# Side-chain recognition at a nanobody–acylphosphatase interface

The target was an acylphosphatase from Lactobacillales.

Target sequence: MRKVKMNVQGRVQGVGFRYTTKMVADRLGIYGTVKNEEDGSVTIEAAGEDEQVESFIKEIKDSPSPAGRVTYLDLQDNPWMDNRTSFDVIY

Starting nanobody, numbered sequentially along the chain: QVQLQESGGGLVQPGGSLRLSCAASGSFDFIYIMGWYRQAPGKQREQVATIGSGGRTDYADSVKGRFTISRDNAKNTVYLQMNSLKPEDTAVYYCNARYYDLGLRERESWGQGTQVTVSS

Computed backbone of the complex, before any changes:
């Protein structure tokens, strides 16, 4: 079980980024959350098997939304992430 | 739309076992979570166990070590093996599925429920 936190910058709000992120997470079996931040960034907390988490990160870097564009992605280990049963958009 | 059919409920003595099954049918793109919830008389419906598309399971504390959820992806069927049953497990058990429909909209379906009664 790998747990990560990402802060994603670019054209990532108002472009369907959170909802397409959730769809990718659901297909890959990733738990976690995605949230818009007031500074225009998006914060993602994600947990899953190593291979699925690597695939998820790659999908996020390439923007899951066709209308979005990721210009910067900060990735950190997040071992204290709460256990979750799904991947959810939060506010 | 996804339709859910539960089976396997019944009357059992304390310490006994039951296996619930729930088969999903209908039209959908992808079911990403299936699970079991229960409701005893006078109580709120509560989660018992879920299983996600990655195979990760989650259990209510009250059933950990006694119940096991499993999924047959080829049949879109989820199972709940219930061992060491206690009177407090008495409830109607509902199957639940969360899925994306053919238009890629998120949906949720519930089964009609199956009664589990644990009594001497």
């Amino acid at each position: 079980m790998r747990k990560v936190k990402m802060n994603v910058q670019g054209r990532v709000q108002g472009v369907g980024f959170r909802y397409t992120t959730k769809m990718v997470a659901d297909r890959l079996g990733i738990y976690g959350t995605v949230k818009n931040e007031e500074d225009g960034s998006v914060t993602i907390e994600a947990a899953g098997e190593d291979e699925q988490v690597e695939s998820f990160i790659k999908e996020i870097k390439d923007s899951p939304s066709p209308a979005g564009r990721v210009t910067y992605l900060d990735l950190q280990d997040n071992p204290w992430m709460d256990n979750r049963t799904s991947f959810d958009v939060i506010y | 739309q996804v339709q859910l059919q539960e089976s396997g409920g019944g009357l059992v003595q304390p310490g006994g076992s039951l296996r619930l099954s729930c088969a999903a049918s209908g039209s959908f793109d992808f079911i990403y979570i299936m699970g079991w919830y229960r409701q005893a008389p006078g109580k709120q419906r509560e989660q018992v166990a879920t299983i996600g598309s990655g195979g990760r399971t989650d259990y209510a504390d009250s059933v950990k070590g006694r119940f096991t959820i499993s999924r047959d992806n080829a049949k879109n069927t989820v199972y709940l093996q219930m061992n060491s049953l206690k009177p407090e497990d008495t409830a109607v058990y509902y199957c639940n599925a969360r899925y994306y429909d053919l238009g890629l909209r998120e949906r949720e379906s519930w089964g009609q429920g199956t009664q589990v009664t644990v009594s001497s």

All structures and changes in binding described here were predicted by computation rather than measured.

## 1. Y32F

The Y32F substitution in CDR1 came out ahead in the prediction and became the parent. Phenylalanine packed against Asp26 on a target helix, as tyrosine had, so the hydroxyl appeared dispensable. The binder's Glu106 also ceased to lie near Asp26, which may have eased repulsion between the carboxylates.

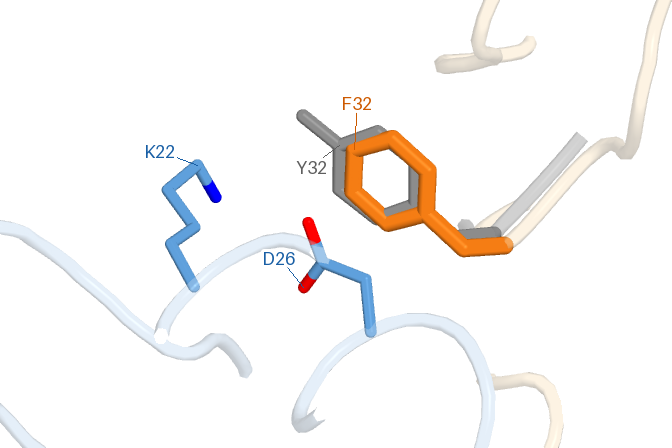
Y32F beside target Lys22 and Asp26, with the old side chain gray, the new one orange and target residues blue. Only one of the repeated predictions is pictured each time, with dashes for its possible hydrogen bonds; the text counts only contacts that most of the models share.

## 2. R56N

With R56N in CDR2, predicted affinity fell sharply. Arg56 had packed against target Met1 and Tyr31 and hydrogen-bonded to the Arg84 backbone. The shorter asparagine may not have sustained those contacts in this parent, but the variant had no reliable pose to confirm that.

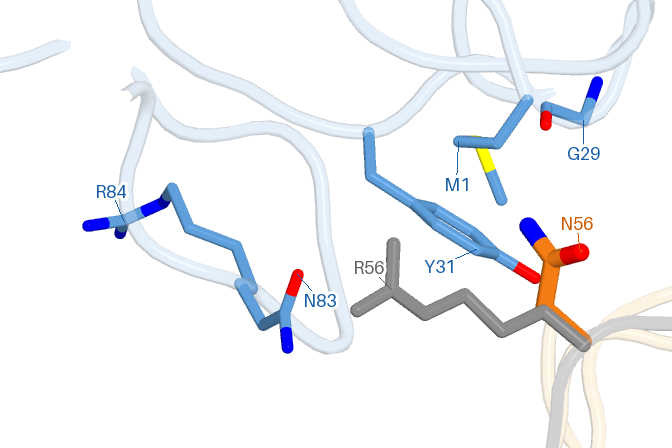
R56N overlaid on the parent's pose, near target Met1, Tyr31, Asn83 and Arg84.

## 3. F30L/L104K/R105S

F30L/L104K/R105S was computed to be strongly unfavorable. In the parent, CDR1's Phe30 lay against target Asp26 and Arg27. In CDR3, Leu104 packed on target Met23 and hydrogen-bonded through its backbone to Tyr19, which Arg105 only grazed. Placing charged lysine beside nonpolar methionine was one plausible cost, although no dependable pose emerged.

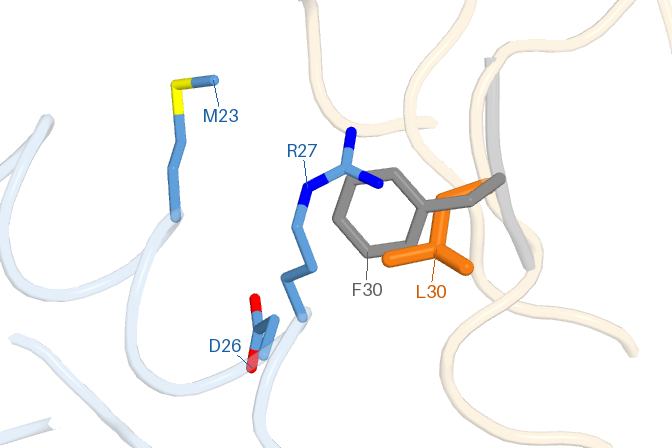
F30L on the parent's pose, with target Met23, Asp26 and Arg27.

## 4. D29E/R105Y

The predicted effect of D29E/R105Y was markedly negative. CDR1's Asp29 had formed a salt bridge with target Arg27, and glutamate kept the charge on a longer arm. Either that extra length or the new ring at 105 could have interfered; the uncertain placement left this open.

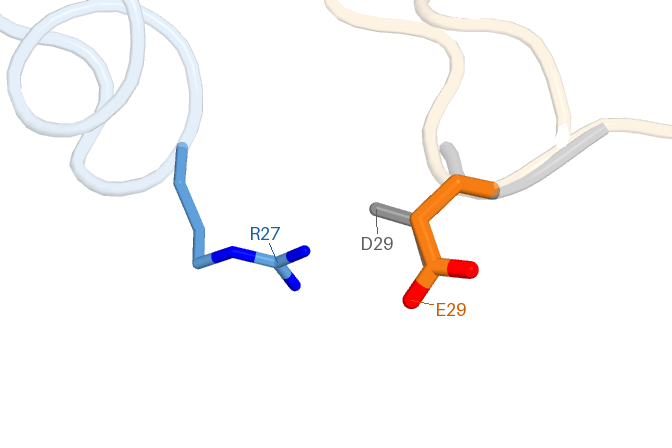
D29E superimposed on the parent's pose, beside target Arg27.

## 5. F30Y/R105A

F30Y/R105A came out far behind in the prediction, without a credible pose. It added a hydroxyl to the ring resting on target Asp26 and Arg27 and trimmed the peripheral Arg105. Every variant altering Arg105 had now fared poorly, but never with that substitution alone.

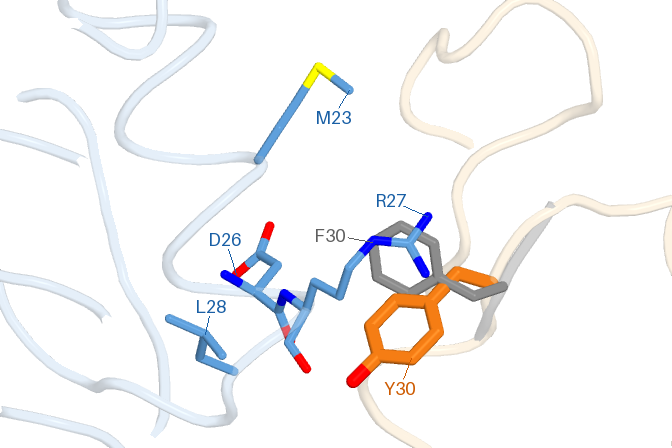
F30Y on the parent's pose, among target Met23, Asp26, Arg27 and Leu28.

## 6. F30D/F32K/R56V

F30D/F32K/R56V was predicted to be very harmful. Both CDR1 rings covering target Asp26 gave way to charged groups, including an acid that might repel it. Valine also lacked the polar side chain with which Arg56 had reached the target's Arg84 backbone. The complex could not be placed reliably.

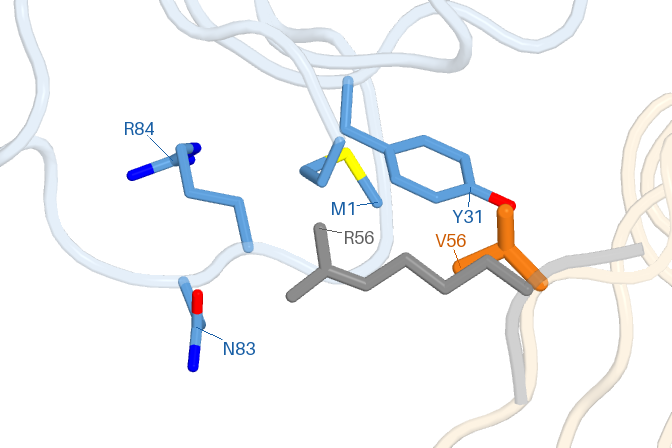
R56V overlaid on the parent's pose, near target Met1, Tyr31, Asn83 and Arg84.

## 7. G54H/Y100L

Predicted affinity fell steeply with G54H/Y100L, and the binding mode became uncertain. CDR3's Tyr100 had packed on target Met23 and Asp26 and hydrogen-bonded to the latter, a bond leucine's side chain could not make. Histidine also added bulk in CDR2, where Gly54 had skimmed target Gly29 and Tyr31.

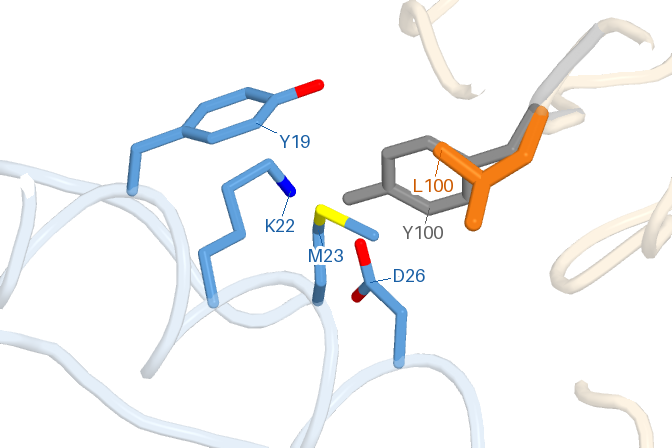
Y100L on the parent's pose, with target Tyr19, Lys22, Met23 and Asp26.

## 8. E106P

On its own, E106P in CDR3 was computed to be highly unfavorable. Glu106 had formed a salt bridge with target Lys22. Proline removed the charge and restricted the backbone, either of which might explain why this variant lacked a convincing pose.

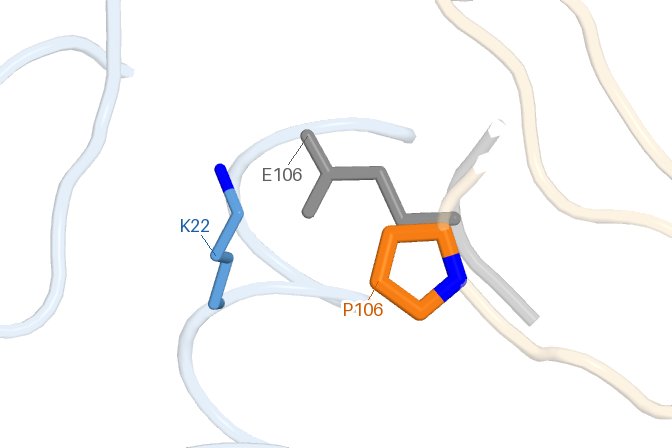
E106P beside target Lys22.

## 9. F32K/L104V

F32K/L104V had a large negative predicted effect and no settled orientation. Lysine might have paired with target Asp26, but it sacrificed the flat packing surface of Phe32. Valine was meanwhile shorter than the leucine that had reached target Met23.

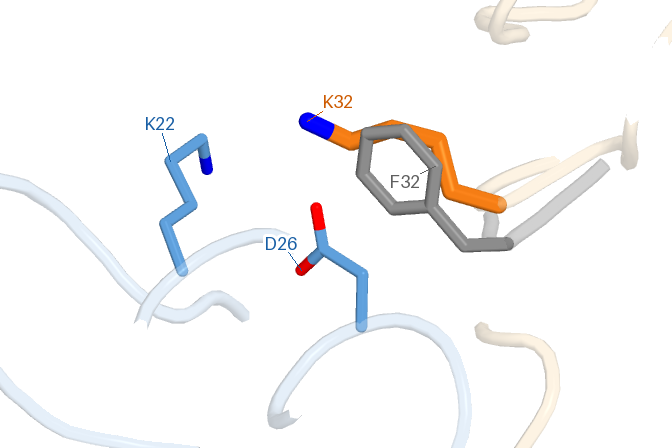
F32K with target Lys22 and Asp26.

## 10. I33V/L104G

The I33V/L104G variant fell far behind in the prediction. It shortened CDR1's Ile33, which had rested on Ser86 in a target loop, and removed the side chain against target Met23. Lost packing or a looser CDR3 could have contributed, though no trustworthy pose showed which.

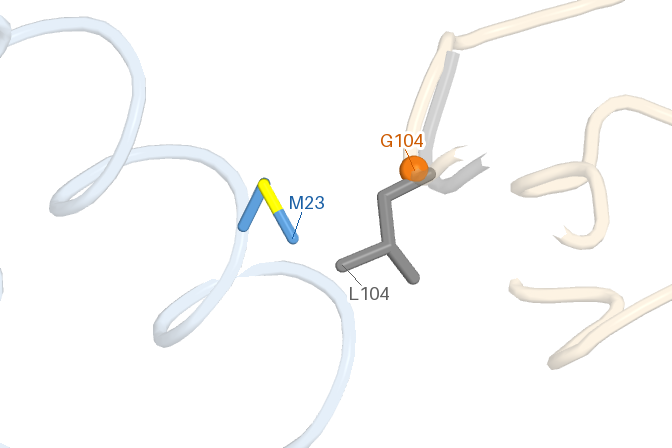
L104G superimposed on the parent's pose, beside target Met23.

## 11. F32Y/E106S

F32Y/E106S was predicted to be distinctly harmful, with a large loss and no secure pose. It restored the tyrosine already computed to be less favorable against target Asp26. Neutral serine also could not maintain Glu106's salt bridge to target Lys22, a possible further cost.

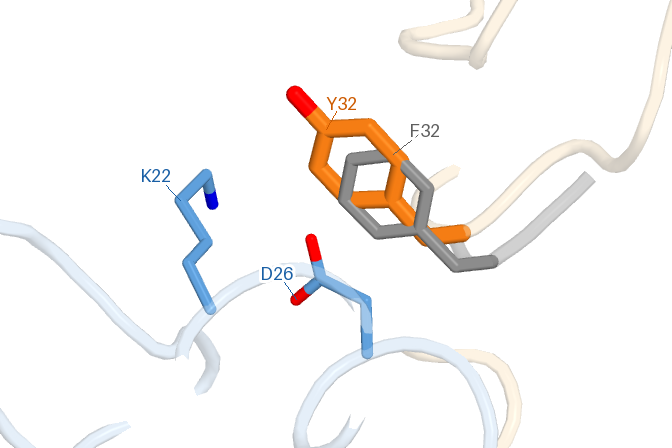
F32Y near target Lys22 and Asp26.

## 12. F30Y/Y100F

With F30Y/Y100F, predicted affinity again fell sharply. Both rings remained, but position 30 gained a hydroxyl and position 100 lost the one suited to bonding with target Asp26. The pose was unreliable, so the two effects could not be distinguished.

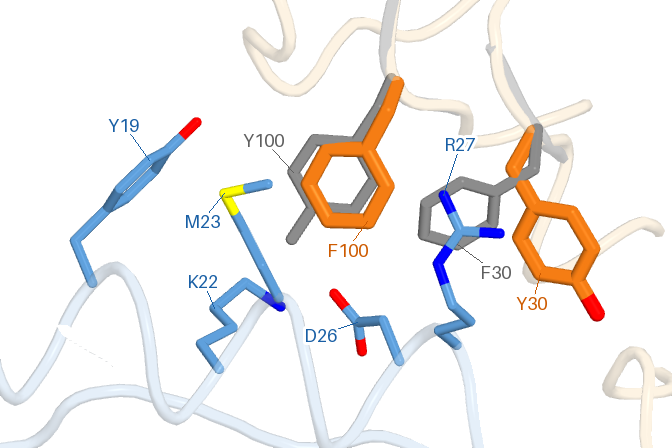
F30Y/Y100F on the parent's pose, with target Tyr19, Lys22, Met23, Asp26 and Arg27.

## 13. F30S/L104F

F30S/L104F was computed to be strongly unfavorable and yielded no well-defined complex. Serine offered little of Phe30's packing surface to target Asp26 and Arg27, while phenylalanine at 104 may have fitted poorly against target Met23.

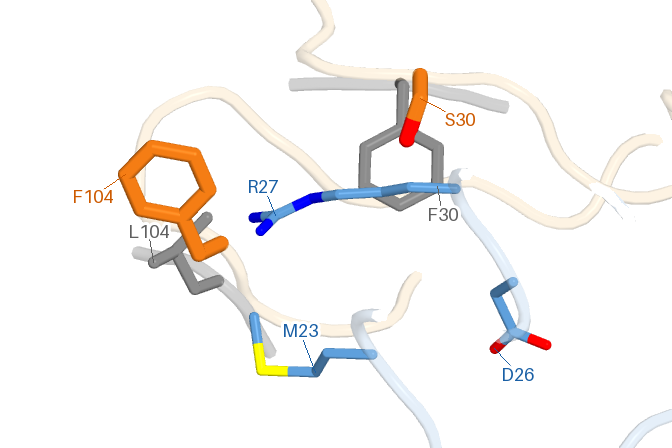
F30S/L104F with target Met23, Asp26 and Arg27.

## 14. F32T/I33V/D58S

The predicted effect of F32T/I33V/D58S was heavily negative. Each substitution shrank a contacting side chain: Phe32 against target Asp26, Ile33 against Ser86, and CDR2's Asp58 against Thr85. Thinner packing across both helix and loop was a reasonable inference, although the pose remained unresolved.

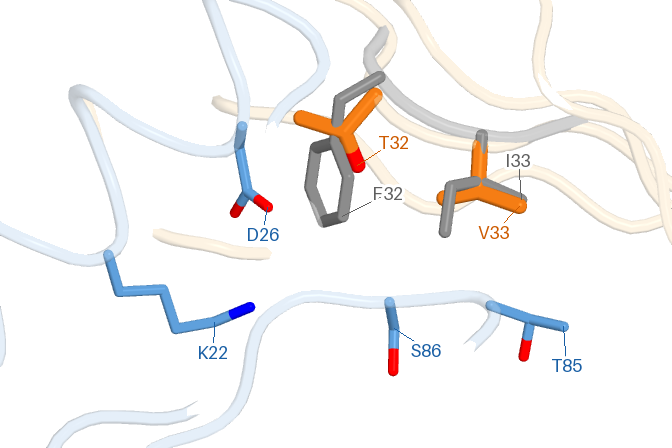
F32T/I33V overlaid on the parent's pose, with target Lys22, Asp26, Thr85 and Ser86.

## 15. F30M/I33N

F30M/I33N was predicted to be helpful and became the new parent. Methionine preserved the packing on target Asp26 and Arg27. Asparagine exchanged Ile33's contact with target Ser86 for hydrogen bonds to the backbone and side chain of Thr85, suggesting that an amide suited this polar loop.

In CDR2, Thr50 gained a hydrogen bond to target Thr85 as Asp58 lost its packing there, and the backbones of Gly54 and Gly55 bonded to Tyr31 on a target strand. Neither substitution was tested alone.

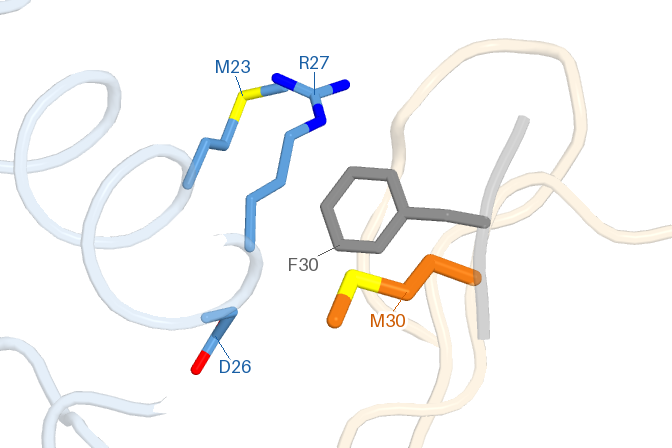
F30M beside target Met23, Asp26 and Arg27.

## 16. M30F/R56N/E106P

Predicted affinity rose with M30F/R56N/E106P, and all three substitutions were kept. The restored Phe30 packed on target Asp26 and Arg27, as methionine had. Asn56 retained Arg56's packing on target Met1 and Tyr31 and its hydrogen bonds to Tyr31, Asn83 and the Arg84 backbone. It gave up packing on Asn83 but no longer held a positive charge near target Lys3.

Pro106 made no persistent contact, so the salt bridge to target Lys22 disappeared along with a like-charge approach to Asp88. Relief of repulsion may have helped at both 56 and 106. R56N and E106P had each been predicted to be very harmful in the earlier parent. The contacts formed around Asn33 perhaps made them tolerable, although their pairing could also have mattered.

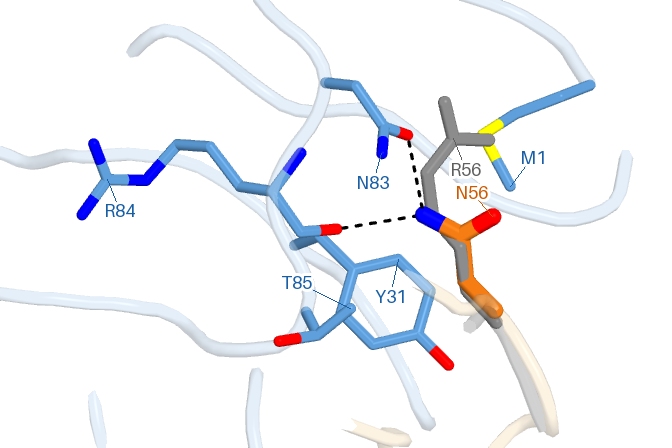
R56N among target Met1, Tyr31, Asn83, Arg84 and Thr85.

## What the predictions favored

The best design was variant 16, which carried Y32F/I33N/R56N/E106P relative to the start. It came out far ahead of the starting nanobody in the prediction, with a confidently modelled interface.

Final sequence: QVQLQESGGGLVQPGGSLRLSCAASGSFDFIFNMGWYRQAPGKQREQVATIGSGGNTDYADSVKGRFTISRDNAKNTVYLQMNSLKPEDTAVYYCNARYYDLGLRPRESWGQGTQVTVSS

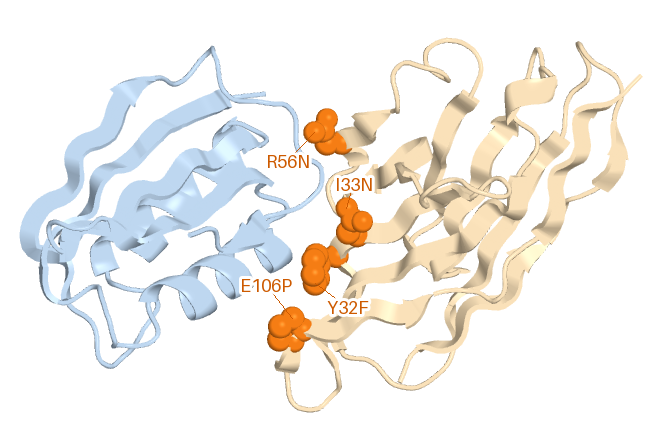
The final complex, with the target pale blue, the binder pale orange and side chains differing from the start as orange spheres.

Against the target helix, the predictions favored packing around Asp26: phenylalanine or methionine at binder position 30, phenylalanine at 32, and tyrosine at 100, which also covered Met23 and hydrogen-bonded to Asp26. An acid at binder position 29 paired with target Arg27.

Against the target loop and strands, they favored hydrogen-bonding groups. Binder Asn33 and Thr50 engaged Thr85, the backbone at 54–56 engaged Tyr31, and Asn56, Thr57 and Asp58 converged on Asn83. Binder Arg98 hydrogen-bonded to target Ser86 and formed a salt bridge with Asp88, despite lying near Lys22.

The predictions argued against small or charged residues at binder positions 30 and 32 and against losing the Tyr100 hydroxyl, although that evidence came from combined substitutions. They also suggested avoiding like charges near target Lys3, Asp26 and Asp88. Removing the charges at binder positions 56 and 106 was favored only when done together, in a design that already held Asn33.